The target is a DUF2283 domain-containing protein from Oerskovia. Its site is a stretch of beta strands and adjoining loops, where acidic side chains lie among hydrophobic ones. The binder is a 116-residue nanobody. Every structure and outcome described here is computed, not measured.

Target sequence: MAEDRVVIKFDDEVDAAYITLQHVGEGQAVRQIVVDDGRLSGEVVLDLDRAGRLLGIELIGYRSLLEGRDA

Starting nanobody: QLQLVESGGGLVQAGGSMRLSCAASGSISNEILGWHRQAPGKQRELVAAISRKYPNYDDSVKGRFTISRDNTKNTVYLQMNSLKVEDTAVYYCARINLASGFERYWGQGTQVTVSS

Predicted starting complex, target first:
């Protein structure tokens, strides 16, 4: 099998980015872990498959996450 | 698949208010949902989106529109105040799927017409 590459995609309308760590087919991402920590200036969500493998990362409030809390 | 049904549209005078509802067929607690609109001859564009915690608004509606969610009713709302004729459009509720490359899964749409 060809090795998958890490890819990041952006949507400026919603100020969000998605980091694909492994190929995400329809229905593969069935579980989410929400990183709920006040030190983050946005939302970070880990997308997992049924086996608990990390498929990708959601970055919501992407610009604020890059700037940090004190920006 | 999560089903979305919009309601609440209609005719309203400029300066008036209107509230749209988007009822989902299942839990929205971990969903990113948004309202988009399409005016005649224009592309469908984001009006407002809401994550688990935070709303996001297009600059043209900031201060006038408020998106909110009620996870116990699986419903997202768009409160529209100080309406203008340029707000006339079909308004669509959508689930925004980040993992699929930000694909939108749309409801049927509801017409909002603002008369002068």
């Amino acid at each position: 099998m060809a090795e998958d590459r890490v890819v990041i995609k952006f949507d400026d309308e919603v100020d969000a980015a998605y980091i694909t760590l492994q190929h995400v087919g329809e229905g593969q991402a069935v579980r989410q872990i929400v990183v709920d920590d006040g030190r983050l200036s946005g939302e970070v969500v880990l997308d997992l498959d049924r086996a608990g493998r990390l498929l990708g990362i959601e970055l919501i409030g992407y610009r604020s996450l890059l700037e940090g809390r004190d920006a | 698949q999560l089903q979305l049904v919009e309601s609440g549209g209609g005719l309203v005078q400029a300066g008036g208010s209107m509230r749209l509802s988007c009822a989902a067929s299942g839990s929205i607690s971990n969903e990113i949902l948004g309202w988009h609109r399409q005016a005649p001859g224009k592309q469908r564009e984001l009006v407002a989106a809401i994550s688990r915690k935070y709303p996001n608004y297009d600059d043209s509606v900031k201060g006038r529109f408020t998106i909110s969610r009620d996870n116990t009713k699986n419903t997202v709302y768009l409160q529209m105040n100080s309406l203008k004729v340029e707000d006339t459009a079909v308004y669509y509720c959508a689930r925004i799927n980040l993992a699929s490359g930000f694909e939108r899964y749309w409801g049927q749409g509801t017409q909002v017409t603002v008369s002068s």

Numbering is sequential along each chain, not by an antibody scheme. At the start, the binder's CDR3 loop lays Phe102 across target residues including Lys9, Ala16 and Tyr18, while its Arg104 forms salt bridges with target Asp11 and Glu13. CDR2 faces target Asp36, Glu43 and Ile60. Each variant is made from the best design so far, the incumbent, and compared with it.

The first variant changes lysine 53 to asparagine and phenylalanine 102 to asparagine, for a predicted loss. Binder residue 53 gives up its salt bridge to target Asp36. Binder Asn102 hydrogen-bonds to the backbone of target Phe10 and touches Asp11, but covers much less than the ring does. Either the missing charge or the missing packing could be responsible.

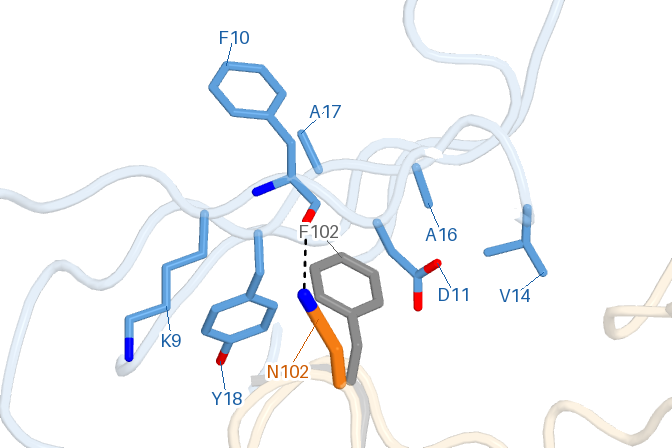
Phenylalanine 102 to asparagine, with the old side chain gray, the new one orange, and target residues including Phe10, Asp11 and Tyr18 blue. Each close-up shows one of several predicted models, with close polar atoms joined by dashes; the text counts only contacts that most of the models share.

Asparagine 56 to serine with phenylalanine 102 to leucine also gives a predicted loss. Binder Ser56 drops the hydrogen bond to the backbone of target Glu13. The leucine still meets target Lys9, Phe10 and Asp11, but leaves Val14, Ala16, Ala17 and Tyr18. Hydrophobicity alone may not replace a broad, flat ring.

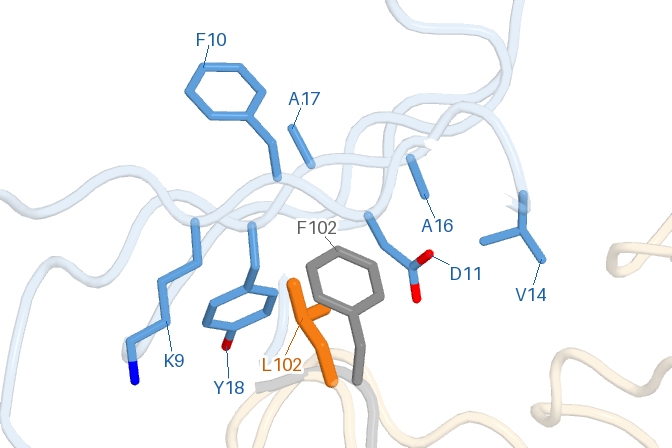
Phenylalanine 102 to leucine, near target Lys9, Phe10, Asp11 and Tyr18.

Asparagine 30 to histidine and leucine 98 to threonine leave the prediction about level. The histidine hydrogen-bonds to target Gln32, and the threonine to target Glu58. However, binder residue 98 leaves target Tyr18, and binder Ile32 comes off target Ile60. New polar contacts seem to offset lost packing, and the starting design remains the incumbent.

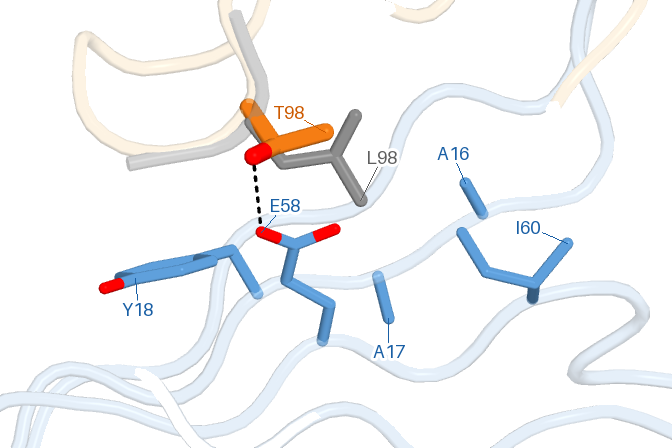
Leucine 98 to threonine, beside target Tyr18, Glu58 and Ile60.

With asparagine 30 to serine and arginine 52 to asparagine, there is no appreciable predicted change. The serine hydrogen-bonds to target Gln32 through both backbone and side chain. Binder residue 52 exchanges packing against target Val34 and Glu43 for a hydrogen bond to Glu43. The trade appears even, and neither substitution is kept.

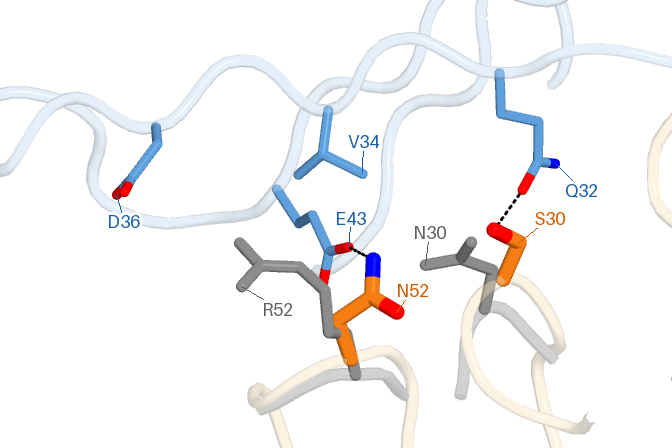
Arginine 52 to asparagine and asparagine 30 to serine, with target Gln32, Val34 and Glu43.

Serine 51 to glycine and tyrosine 54 to arginine produce a predicted gain. The glycine surrenders a hydrogen bond to target Glu43 and most contact with Ile60. Where the tyrosine only rests against target Glu43, the arginine also lies along Gly42 and Gly61 and hydrogen-bonds to Ser64 and the Ser41 backbone. The backbones of binder residues 52 and 54 now bond to target Glu43, although binder Lys53 loses its salt bridge. Removing the serine side chain may let CDR2 settle around this carboxylate while the arginine extends its reach. Both substitutions carry forward.

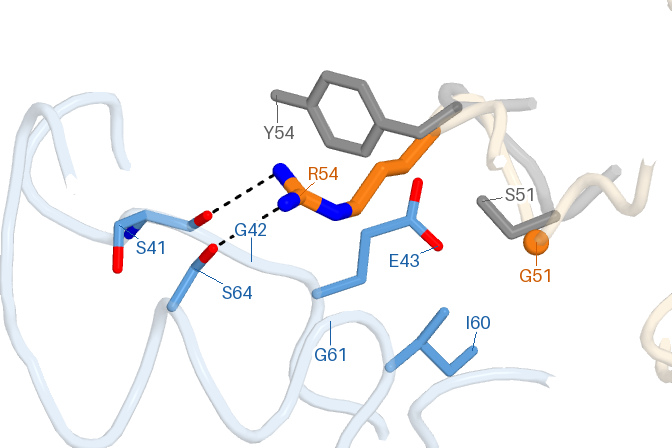
Tyrosine 54 to arginine and serine 51 to glycine, with target Ser41, Glu43, Ile60 and Ser64.

Glycine 51 to leucine, paired with isoleucine 96 to valine, brings a large predicted loss. The leucine reaches target Val14 and Ile60, while the valine loses a marginal contact with Val14. Elsewhere, binder Ile32 shifts off target Ile60, and two hydrogen bonds disappear: binder His36 to target Glu13, and the binder Arg52 backbone to target Glu43. The added bulk plausibly displaces its neighbours.

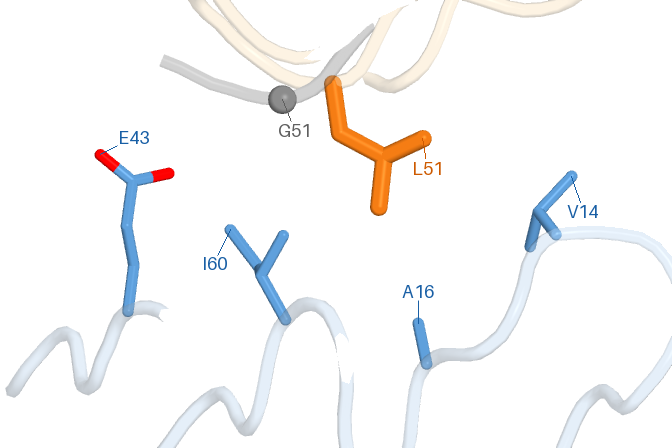
Glycine 51 to leucine, near target Val14, Glu43 and Ile60.

Next come glycine 51 to alanine and lysine 53 to threonine, a predicted loss. The alanine touches target Ile60, and the threonine bonds to target Glu43 through its side chain, where the lysine uses its backbone. Binder Arg52 loses its backbone bond to target Glu43, its contact with Val45 and its salt bridge to Glu58. Even a methyl group may unsettle the loop, though the threonine could contribute.

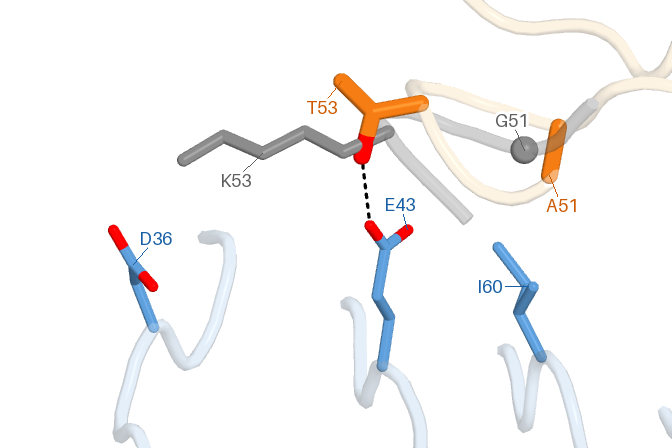
Glycine 51 to alanine and lysine 53 to threonine, with target Asp36, Glu43 and Ile60.

For isoleucine 32 to arginine with phenylalanine 102 to leucine, the predicted loss is large. The complex cannot be modelled reliably, so the new contacts are unknown. In the incumbent, the isoleucine sits against target Ile60. Placing a charge there while shrinking the aromatic contact may weaken two hydrophobic patches at once.

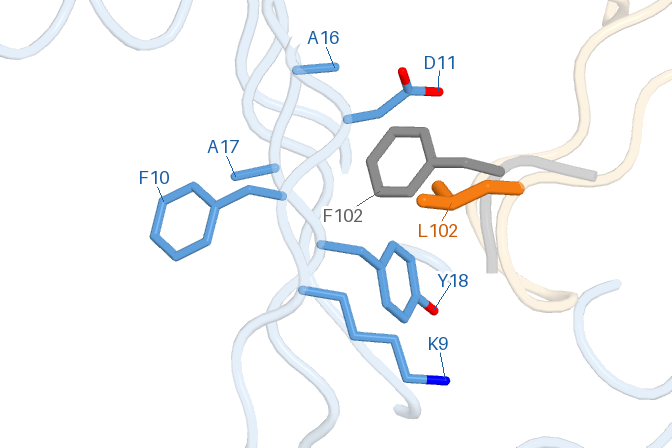
Phenylalanine 102 to leucine, with target Lys9, Asp11, Ala16 and Tyr18.

Changing glycine 51 to tryptophan and lysine 53 to arginine yields a predicted loss. The tryptophan covers target Val45 and Ile60, and the arginine forms salt bridges with target Asp36 and Glu43. Yet binder residues 52, 53 and 54 all lose their backbone bonds to that glutamate, which suggests these bonds are worth more than the added side-chain contacts.

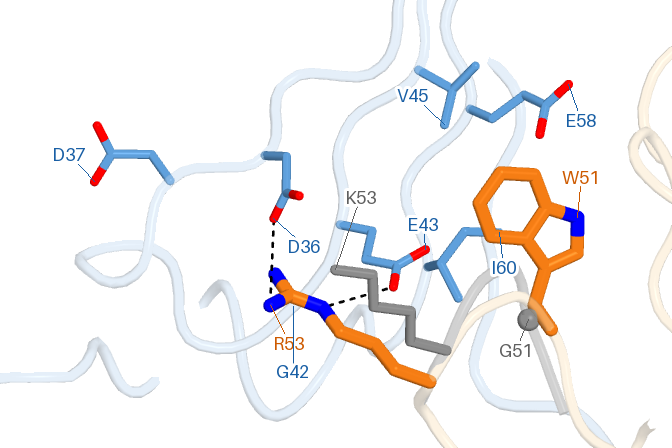
Glycine 51 to tryptophan and lysine 53 to arginine, among target Asp36, Glu43, Val45 and Ile60.

Arginine 52 to serine plus asparagine 56 to methionine registers as a predicted loss. The serine bonds to target Glu43 but lacks the arginine's reach to Gln32, Val45 and Glu58. The methionine adds packing against target Val14 and Asp15, apparently too little to compensate.

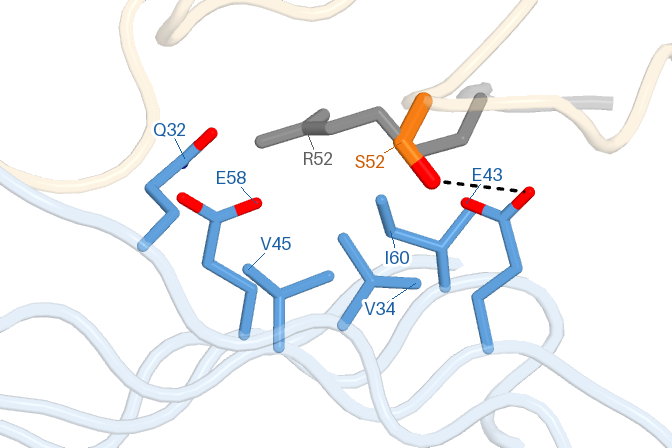
Arginine 52 to serine, facing target Gln32, Glu43, Val45 and Glu58.

Arginine 52 to lysine plus asparagine 56 to lysine comes out as a predicted gain. Binder Lys52 loses the salt bridge to target Glu58, but keeps the bonds to Gln32 and Glu43 and lies against Val34, Glu43 and Val45. Binder Lys56 turns a glancing contact into a hydrogen bond to the target Glu13 backbone, with packing against Val14 and Asp15. Flexible hydrocarbon stems with positive tips plausibly suit this mix of valines and acids. This variant becomes the incumbent.

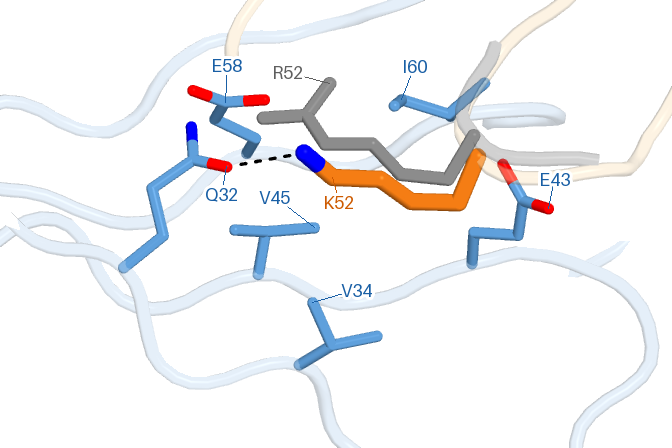
Arginine 52 to lysine, facing target Gln32, Val34, Glu43 and Val45.

The combination of serine 29 to isoleucine and lysine 52 to arginine is a predicted loss. The isoleucine finds no lasting partner, whereas the serine grazes target Gln32. The restored arginine recovers the salt bridge to target Glu58 but lacks the lysine's contacts with Gln32 and Val34. This fits a preference for lysine without isolating it.

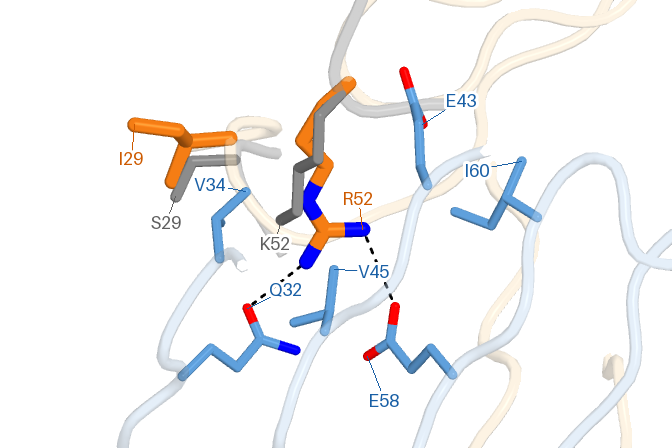
Lysine 52 to arginine and serine 29 to isoleucine, with target Gln32, Val34 and Glu58.

Arginine 54 to glutamine and phenylalanine 102 to isoleucine lead to a predicted loss. The glutamine holds target Glu43 and bonds to the Ser41 backbone, but falls short of Gly61 and Ser64. The isoleucine, like leucine earlier, misses target Ala16, Ala17 and Tyr18. Binder Lys56 also loses its hydrogen bond, so the cost may be spread over several positions.

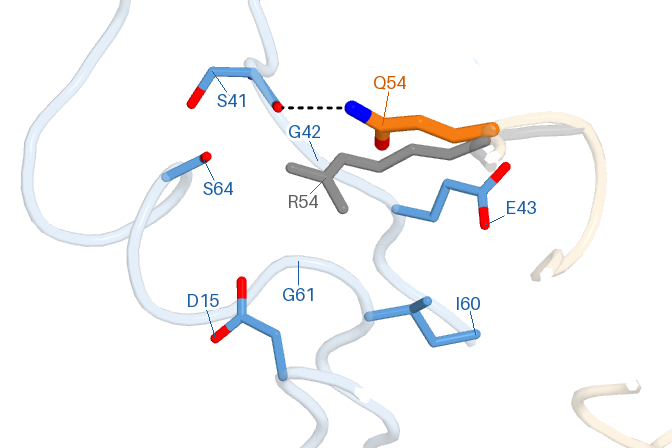
Arginine 54 to glutamine, near target Ser41, Glu43, Gly61 and Ser64.

When glycine 51 to aspartate accompanies arginine 104 to tyrosine, a large predicted loss follows. No trustworthy binding arrangement emerges. On chemical grounds, tyrosine cannot replace the salt bridges to target Asp11 and Glu13, and the aspartate would put a negative charge near target Glu43.

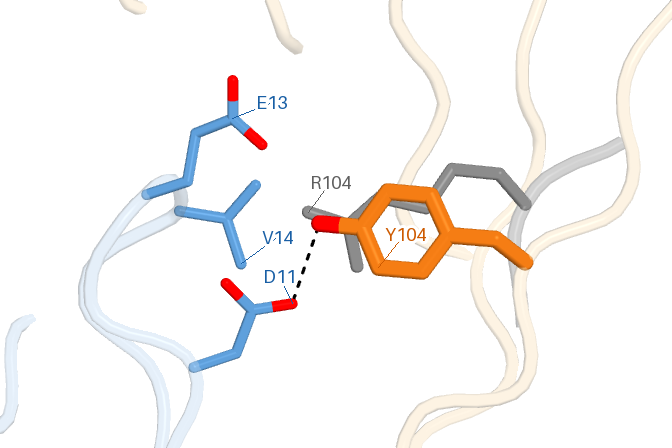
Arginine 104 to tyrosine, with target Asp11, Glu13 and Val14.

Serine 29 to glycine with phenylalanine 102 to lysine likewise gives a large predicted loss. Binder residue 29 only brushes target Gln32 in either form. The lysine keeps none of the ring's contacts with target Lys9, Asp11, Ala16, Ala17 and Tyr18, making it the likelier cause. Positive charge does not appear useful everywhere on this acidic target.

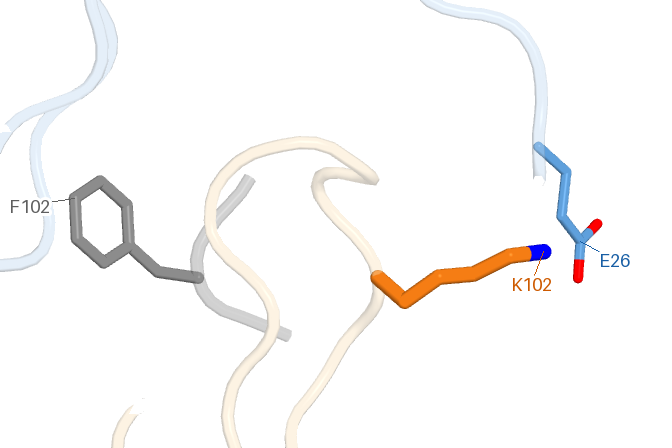
Phenylalanine 102 to lysine, with the old binder laid onto the new pose and target Glu26 drawn.

From glutamate 31 to tyrosine and serine 100 to leucine comes a predicted gain. The leucine reaches target Val24 and Glu26, where the serine has no stable contact. Nearby, binder Leu98 picks up target Ala16, and binder Phe102 picks up target Phe10. Binder residue 31 has no steady partner before or after, so contacts do not explain any part it plays, though removing an acid might ease repulsion. Both substitutions enter the incumbent.

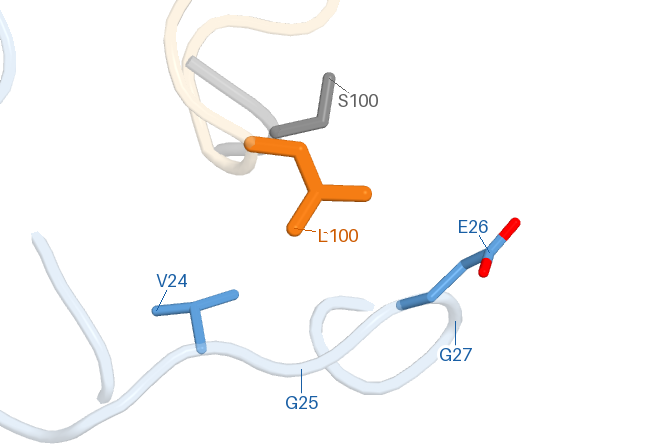
Serine 100 to leucine, beside target Val24, Gly25 and Glu26.

Arginine 104 to asparagine and tyrosine 105 to histidine cause a large predicted loss. The binder can no longer be placed with confidence. The tyrosine has no consistent target contact in the incumbent, so suspicion falls on losing the arginine's salt bridges to target Asp11 and Glu13.

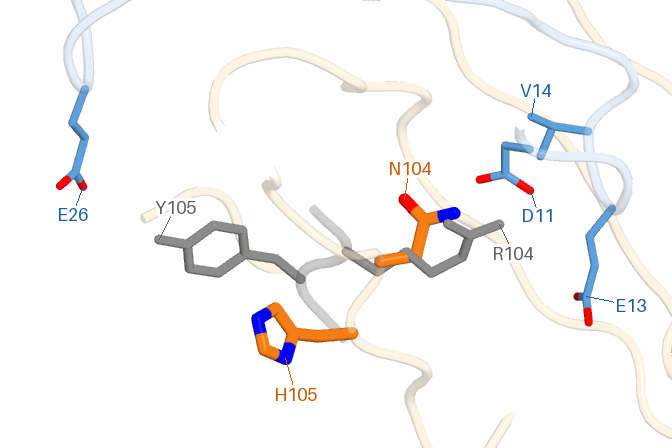
Arginine 104 to asparagine and tyrosine 105 to histidine, with target Asp11, Glu13 and Glu26.

Glycine 51 to tyrosine with tyrosine 105 to lysine results in a predicted loss. Binder Tyr51 hydrogen-bonds to target Gln32 and Glu58 and rests on Ile60, while binder residue 105 stays unengaged. Binder Ile32 leaves target Ile60, binder Ala49 leaves target Val14, and binder Lys52 loses its backbone bond to target Glu43. Again, a side chain at 51 seems to make contacts at its neighbours' expense.

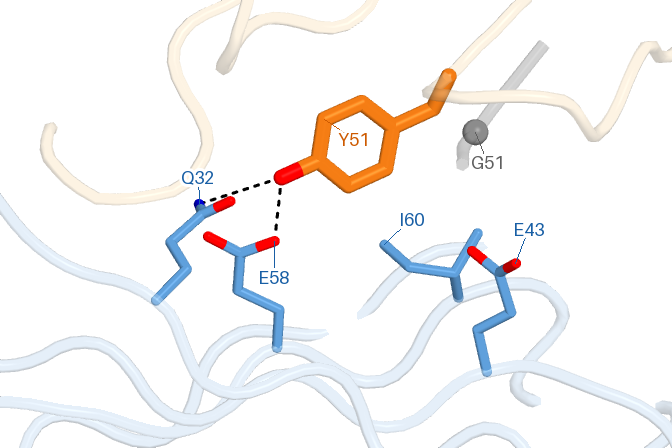
Glycine 51 to tyrosine, among target Gln32, Glu43, Glu58 and Ile60.

The best design overall carries Tyr31, Gly51, Lys52, Arg54, Lys56 and Leu100. It shows a large predicted gain over the start, and its interface is modelled with confidence.

Final nanobody: QLQLVESGGGLVQAGGSMRLSCAASGSISNYILGWHRQAPGKQRELVAAIGKKRPKYDDSVKGRFTISRDNTKNTVYLQMNSLKVEDTAVYYCARINLALGFERYWGQGTQVTVSS

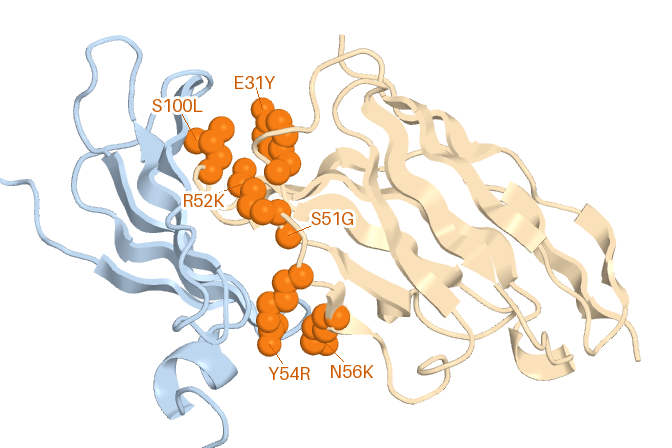
The whole final complex, with the target pale blue, the binder pale orange, and side chains that differ from the start as orange spheres.

Since substitutions come in pairs, preferences at single positions remain inferences. In the binder's CDR3, the predictions favor an aromatic Phe102 spanning target Lys9, Ala16 and Tyr18, and a positive Arg104 against target Asp11 and Glu13. They also favor extending the hydrophobic contact with binder Leu100 at target Val24.

In CDR2, they favor Gly51, with the backbone of binder residues 52 to 54 bonded to target Glu43. Long, positive side chains suit the surrounding surface: binder Lys52 toward target Gln32 and Val34, binder Arg54 toward target Ser64, and binder Lys56 toward target Glu13 and Asp15.

The predictions argue against a side chain at binder position 51, a smaller or charged residue at 102, a neutral one at 104, and probably a charge at 32. Extra contacts tend to bring no predicted benefit when they cost the backbone hydrogen bonds to target Glu43.